# Designing a nanobody against haloacid dehalogenase type II

The target is haloacid dehalogenase type II from Rhodospirillales.

Target sequence: MDGIKALTFDTGGTILDWHTGFRNSLAAAGETYGETRDWADMANQIRRAALKRMLNLGKDAAPSYNFDGAHRAAVDEVLAANEMDMLSDPERHWIAYDVPHNFKCWSDFPAVLPRLRRRFICASFTILSFRIIIDTARANGLSWDAVISCEAIGKYKPLPEAYLMAAHFLQLEPAQICMVACHNFDLDAAKAVGFKTAFVRRPDEWGSAGAPDPTPNPAHDIIVDDFPTLVAQLGA

Starting nanobody, numbered sequentially along the chain: EVQLVESGGGLVQAGGSLRLSCAASGSITDDDNVGWYRQAPGKQRVVVASIFDDGFIYYSNSVKGRFTISRDNAKNTVYLQMNSLKPEDTAVYYCWLMRGLWESYWGQGTQVTVSS

Predicted complex (target, then binder):
């Protein structure tokens, strides 16, 4: 880890608790109509549908939507699949836009960020929209050095151009940057273009169903259970 | 589930060449990311070369111009041609494959030793 000058942070799941946000908003909407579903599973359905729309976006053509658009499409799809067609356009907007713009961060992160910023440039690097990160940073009291959204790059994770352009914006070589995430696909793509990698476990990201790929790959430079431990391993 | 088996490693004198092969137990398609990593004794596993699912090819600076990654999907095989080998290329070389967001596979590795 010698020579690291910057940390880039994945946000959805790694820092932001999307599962609880969607689960609680779906449950509240269901209560309004007297409907009962597996809200935790529906939250996970929304996440899977939204990620599917964002995977490799920009590979073949310039993107025509961002994650806010993908969230709305995912909410509409999942409501239809679960026979929840009664929700109004404003209610769908509330779940698909207002809720993600107010996701809570995991409690172990806010105190860690200022400590890391004393030693490193700390930038969010995310497939989420710029506005989601701006709004969630303000709601959670987070002060990033920079927000780097793939929507400004036009190539989304895990495309290699996304990572190379993030390094370009920071004016650093990939080897001077440590990507921080709770997902193997993100870190593996970053490492495949020369980033250092830190895996921070988030066992609660998908609720009780558990993450689809929970075991860190052996190539990660750092593997830790939480952000306070990451600070200790980075000497910050 | 995909199993990856590397071959072609061995002892070679500096300036020599080796070709590594990685055989996959299942079909490889252009939608898979593939790569070669290496780990020298006491060091971290680092990328050597990668082919991404959009056709982008990455080489680390230490091997650029000397190594060539390629794939033959009909044979379910990934290759690394290593020319102008140096003692600092001595490492265990690992094949890697990533499929979508949720599947990543590693081989058991093959030793390459470059003597001066």

Every structure and effect on binding described here is computed rather than measured.

## F52Y and F56L

In the binder's CDR2 loop, Phe52 rests on the target's Pro160, Ala192 and Val193, and Phe56 on its Pro160 and Leu164. Does F52Y with F56L leave predicted binding better or worse than at the start?

Far worse. The variant has no reliable bound arrangement, and the effects of the two swaps cannot be separated.

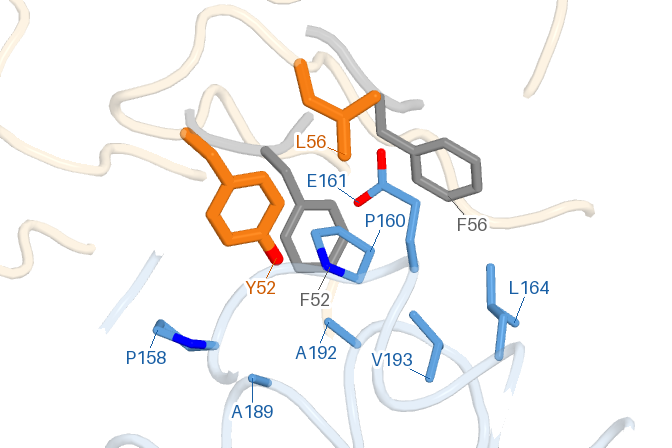
F52Y and F56L near target Pro160, Leu164 and Ala192, with old side chains gray, new ones orange and target residues blue. Throughout, dashed lines are the polar contacts of just the one model drawn; the text goes by what most predictions agree on, which may be fewer bonds.

## F52K

Assume F52K alone replaces the binder ring lying on target Pro160, Ala192 and Val193. Is binding predicted to drop?

Yes, steeply, and the binder cannot be placed with confidence. Burying a charge in this nonpolar patch is probably costly.

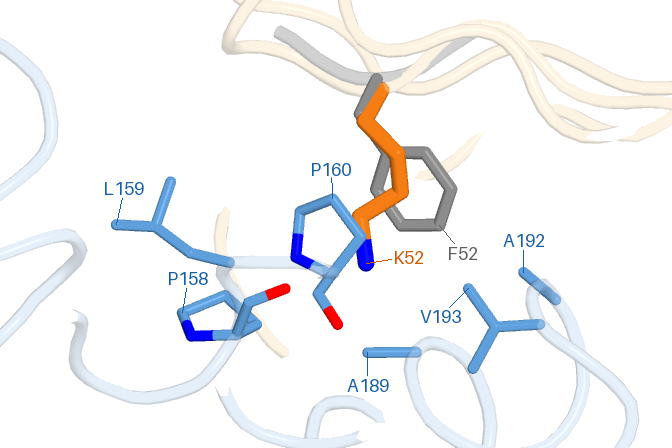
F52K laid onto the earlier design's pose, near target Pro160, Ala192 and Val193.

## F52T

What verdict would you give F52T, which offers the same target patch a small, uncharged side chain?

Unfavorable: predicted binding falls sharply, with no dependable pose. Threonine is likely too short to cover the surface the ring does.

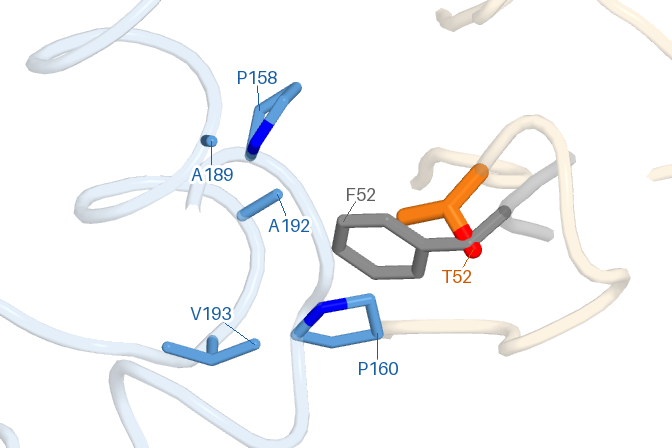
F52T beside target Pro160, Ala192 and Val193.

## D54N

Binder Asp54, in CDR2, touches target Lys59, Leu159 and Pro160 and lies near Glu161. Is predicted binding better or worse with D54N?

Better, and this variant becomes the best design so far. Asn54 still meets target Lys59 and Leu159 and now hydrogen-bonds to Glu161. The neutral amide probably turns a repulsion between acids into an attraction.

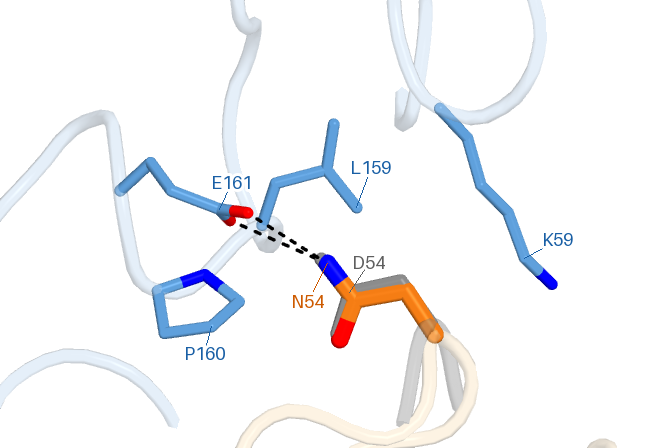
D54N among target Lys59, Leu159, Pro160 and Glu161.

## W102R

In the binder's CDR3, Trp102 lies against target Leu51, Phe185, Pro212 and Asp213. If W102R is introduced, is binding expected to drop?

Yes, by a lot. Arg102 only grazes target Asp213, while binder Ser104 and Trp106 lose contact with target Asn217 and Pro218, respectively. A positive charge near an acid apparently cannot replace a broad ring on this mostly hydrophobic surface.

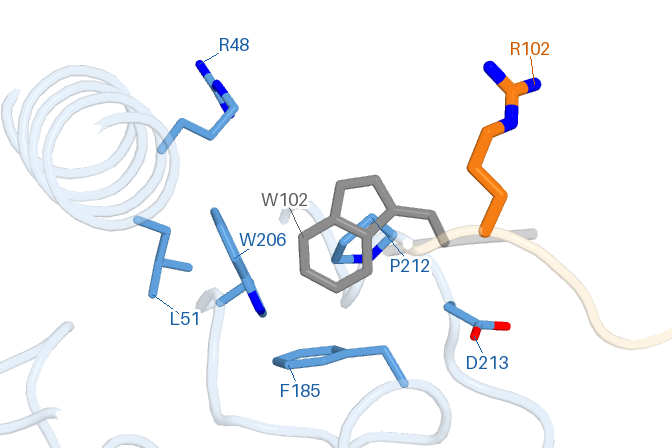
W102R with target Leu51, Phe185, Pro212 and Asp213.

## F52L

How would you judge F52L, which sets an aliphatic side chain where the binder's ring meets target Pro160, Ala192 and Val193?

Predicted binding is much weaker, and no trustworthy pose emerges. Hydrophobicity alone seems insufficient, so the ring's size and flatness may matter.

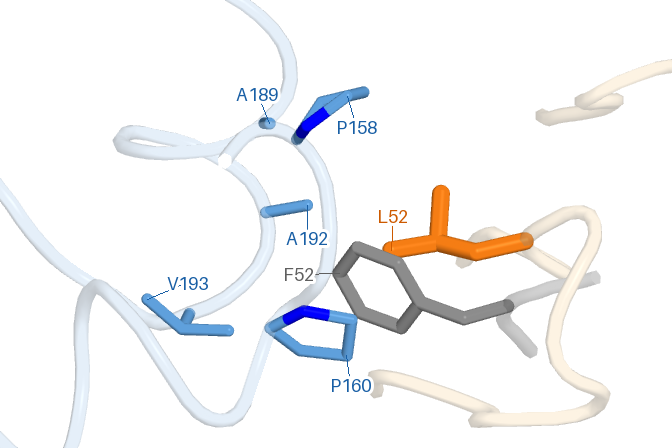
F52L facing target Pro160, Ala192 and Val193.

## F56W

F56W enlarges the binder ring that touches target Pro160 and Leu164. Does modelled binding get better or worse?

Far worse. The larger ring may not fit, but without a reliable pose there are no contacts to confirm that.

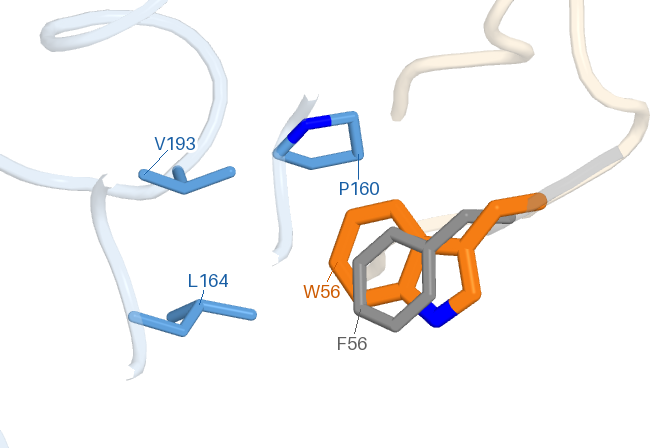
F56W near target Pro160, Leu164 and Val193.

## D53S

Binder Asp53, in CDR2, forms a salt bridge with target Lys59. Suppose D53S is made: is binding predicted to drop?

No, it is predicted to rise, and D53S is carried forward with D54N. Ser53 only brushes target Lys59, so the contacts do not explain the gain. A small, neutral residue may suit this part of the loop better.

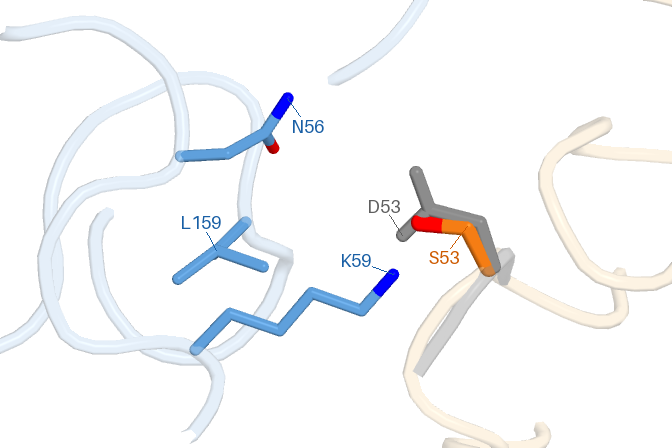
D53S beside target Asn56, Lys59 and Leu159.

## F52D

What is your verdict on F52D, an acid in place of the binder ring covering target Pro160, Ala192 and Val193?

Strongly unfavorable for predicted binding, with no convincing pose. Aspartate likely gives up the ring's packing and also pays for shedding water against a nonpolar surface.

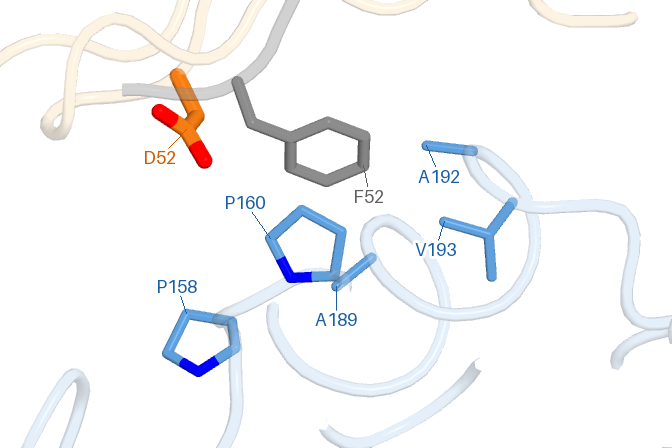
F52D near target Pro160, Ala192 and Val193.

## F56I

Binder Phe56 leans on target Pro160 and Leu164. Does the branched side chain of F56I make predicted binding better or worse?

Worse. Ile56 touches target Pro160 and Glu161 but not Leu164, suggesting that the ring's reach matters. A new hydrogen bond from the backbone of binder Arg45 to target Lys191 does not compensate.

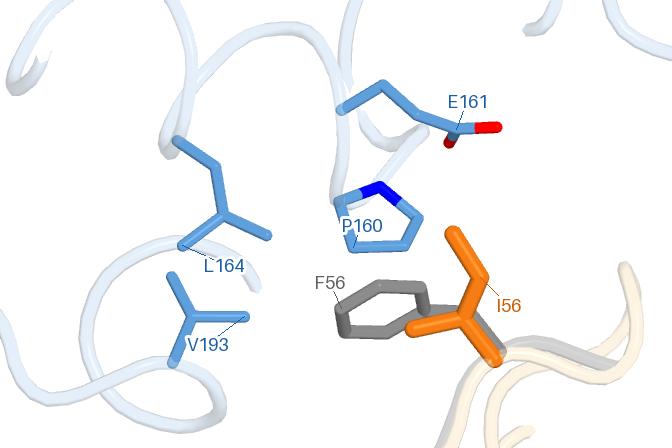
F56I with target Pro160, Glu161 and Leu164.

## D31N and N54E

Binder Asp31, in CDR1, forms a salt bridge with target Lys59. Binder Asn54 touches target Lys59, Leu159 and Pro160 and hydrogen-bonds to Glu161. With D31N and N54E together, is binding predicted to drop?

No, it is predicted to rise, and both swaps join D53S in the best design so far. Asn31 hydrogen-bonds to target Lys59, while Glu54 touches that lysine and forms a salt bridge with target Lys155.

Elsewhere, binder Gln44 gains hydrogen bonds to the target backbone at Pro218 and His220, and binder Ser50 loses its bond to target Ala192. The new salt bridge may help, but this variant alone cannot credit either swap.

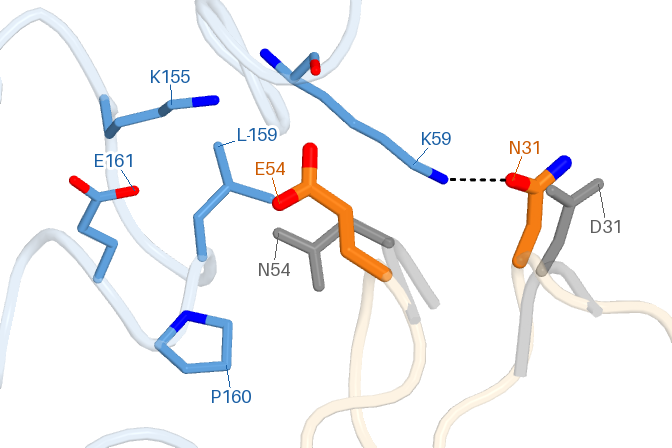
N54E and D31N with target Lys59, Lys155 and Glu161.

## N31D

Binder Asn31 hydrogen-bonds to target Lys59. What verdict would you give the reversal N31D?

Neutral: predicted binding is about level, and Asn31 stays. Asp31 restores the salt bridge to no evident benefit. This points to N54E as the source of the previous gain, probably because the longer acid reaches target Lys155.

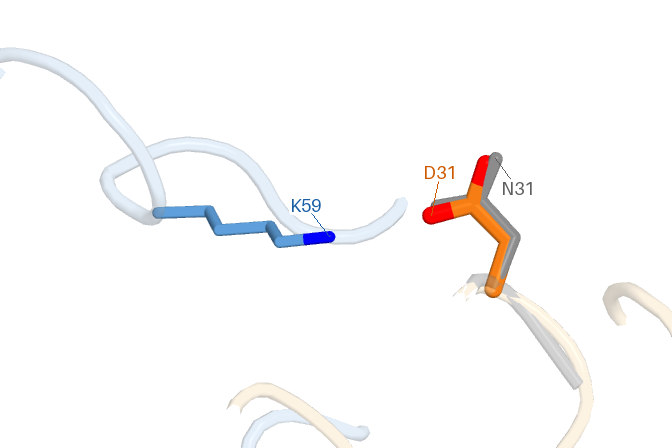
N31D beside target Lys59.

## D30F and F56W

Binder Asp30, in CDR1, skims target Lys59, and binder Phe56 now covers target Pro160, Leu164 and Val193. Is predicted binding better or worse with D30F and F56W?

Far worse, with no reliable placement. F56W was already damaging alone and may account for this, leaving the effect of D30F unknown.

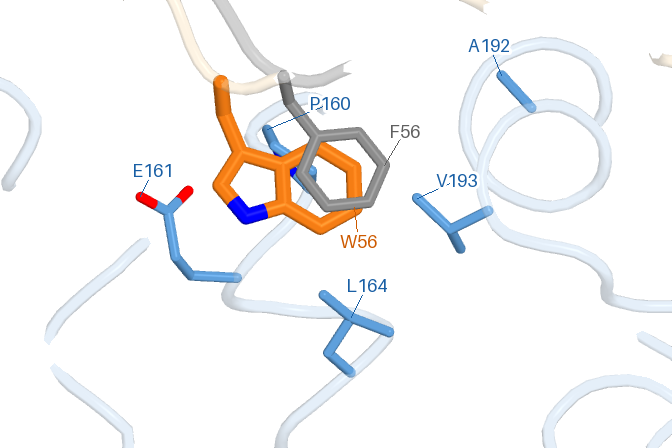
F56W near target Pro160, Leu164 and Val193.

## S53E

Binder Ser53 lightly contacts target Asn56, Leu159 and Pro160. Assume S53E is introduced. Is binding expected to drop?

Yes, sharply, even though Glu53 forms a salt bridge with target Lys59. Binder Asn31 loses its hydrogen bond to that lysine, and binder Gln44 loses its bonds to the target backbone. Serine has outperformed both acids here, perhaps because their pairing with the lysine seats the binder less well.

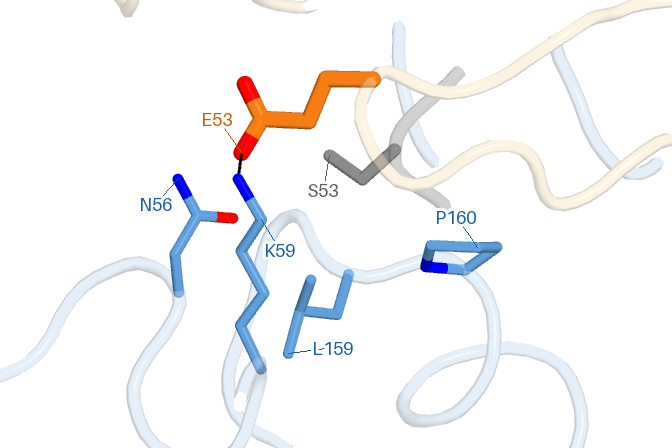
S53E among target Asn56, Lys59, Leu159 and Pro160.

## Y58F

Binder Tyr58, in CDR2, lies on target Ala192, Val193 and Gly194. How would you rate Y58F, which removes its hydroxyl?

Unfavorable: computed binding falls a long way. Phe58 touches the same residues, so local contacts do not explain it. Binder Gln44, Phe52 and Trp102 lose contacts with target Pro218, Asp188 and Asp213, respectively, which may reflect a shift of the whole binder.

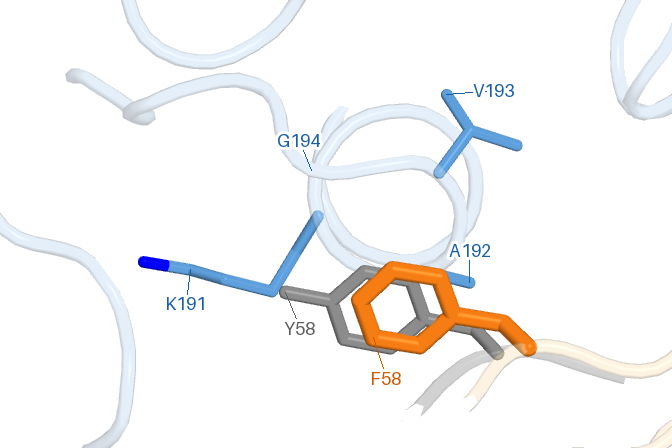
Y58F against target Ala192, Val193 and Gly194.

## F56H

F56H puts a smaller, polar ring where binder Phe56 meets target Pro160, Leu164 and Val193. Is predicted binding better or worse?

Worse. His56 makes no lasting contact with the target, probably because it is a poorer match for these nonpolar side chains.

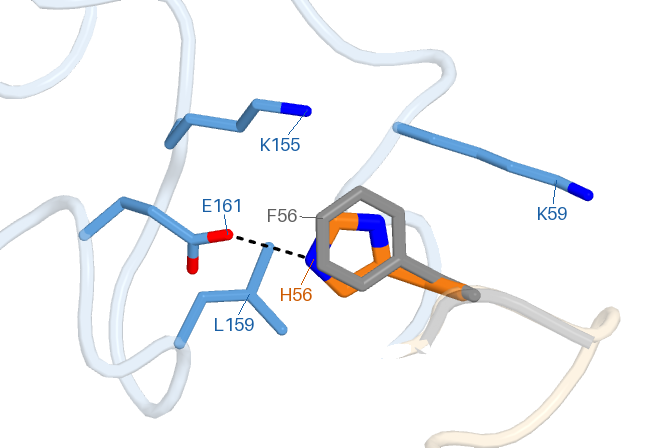
F56H with the old binder laid onto the new pose, showing target Lys59, Lys155, Leu159 and Glu161.

## S50T and E54D

In the binder's CDR2, Ser50 just reaches target Ala192, while Glu54 touches target Lys59 and pairs with Lys155. Given S50T and E54D together, is binding predicted to drop?

Yes, greatly. Thr50 settles against target Ala192, while Asp54 loses the salt bridge and sits near the target's negative Glu161. That fits aspartate's earlier showing at this position, though S50T may also contribute.

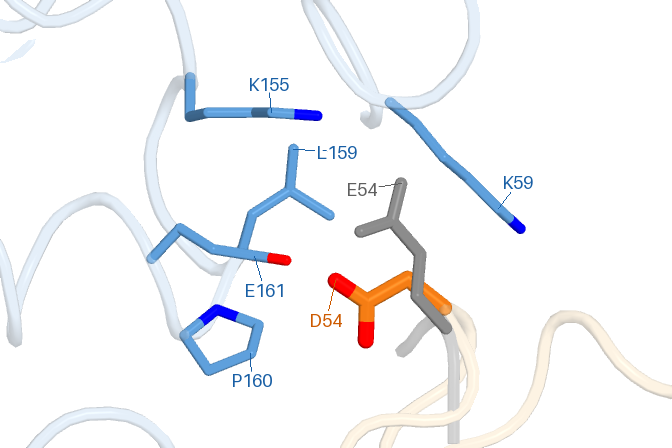
E54D with target Lys59, Lys155 and Glu161.

## What this target wants from a binder

The best design overall carries D31N, D53S and D54E relative to the start. It is predicted to bind far better than the starting nanobody, with a confidently modelled interface.

Final sequence: EVQLVESGGGLVQAGGSLRLSCAASGSITDNDNVGWYRQAPGKQRVVVASIFSEGFIYYSNSVKGRFTISRDNAKNTVYLQMNSLKPEDTAVYYCWLMRGLWESYWGQGTQVTVSS

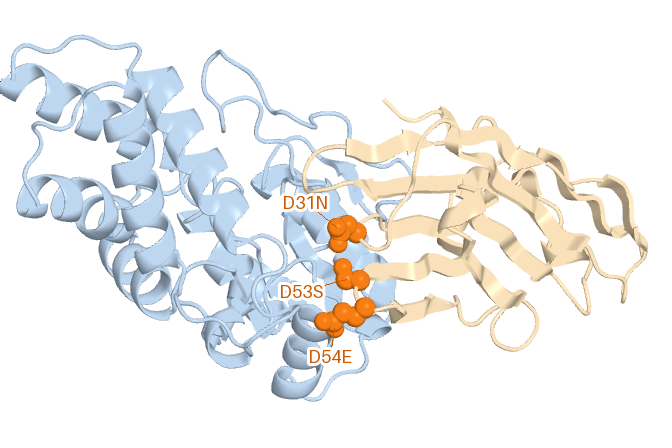
The final complex, with the target pale blue, the binder pale orange and side chains that differ from the start as orange spheres.

The predictions favor aromatic side chains on the target's nonpolar patches: binder Phe52 over target Pro160 and Ala192, Phe56 over target Pro160, Leu164 and Val193, and Trp102 among target Leu51, Phe185, Trp206 and Pro212. They also favor binder Tyr58, hydroxyl included, over target Ala192 to Gly194. Every variant that replaces one of these weakens predicted binding, even when the replacement is chemically similar.

At the polar edge, the predictions favor glutamate at binder position 54, long enough to reach target Lys155, and a small, neutral serine at 53. Binder position 31 accepts asparagine or aspartate. They disfavor a short acid at 54 beside target Glu161, and an acid at 53 even when it forms a salt bridge.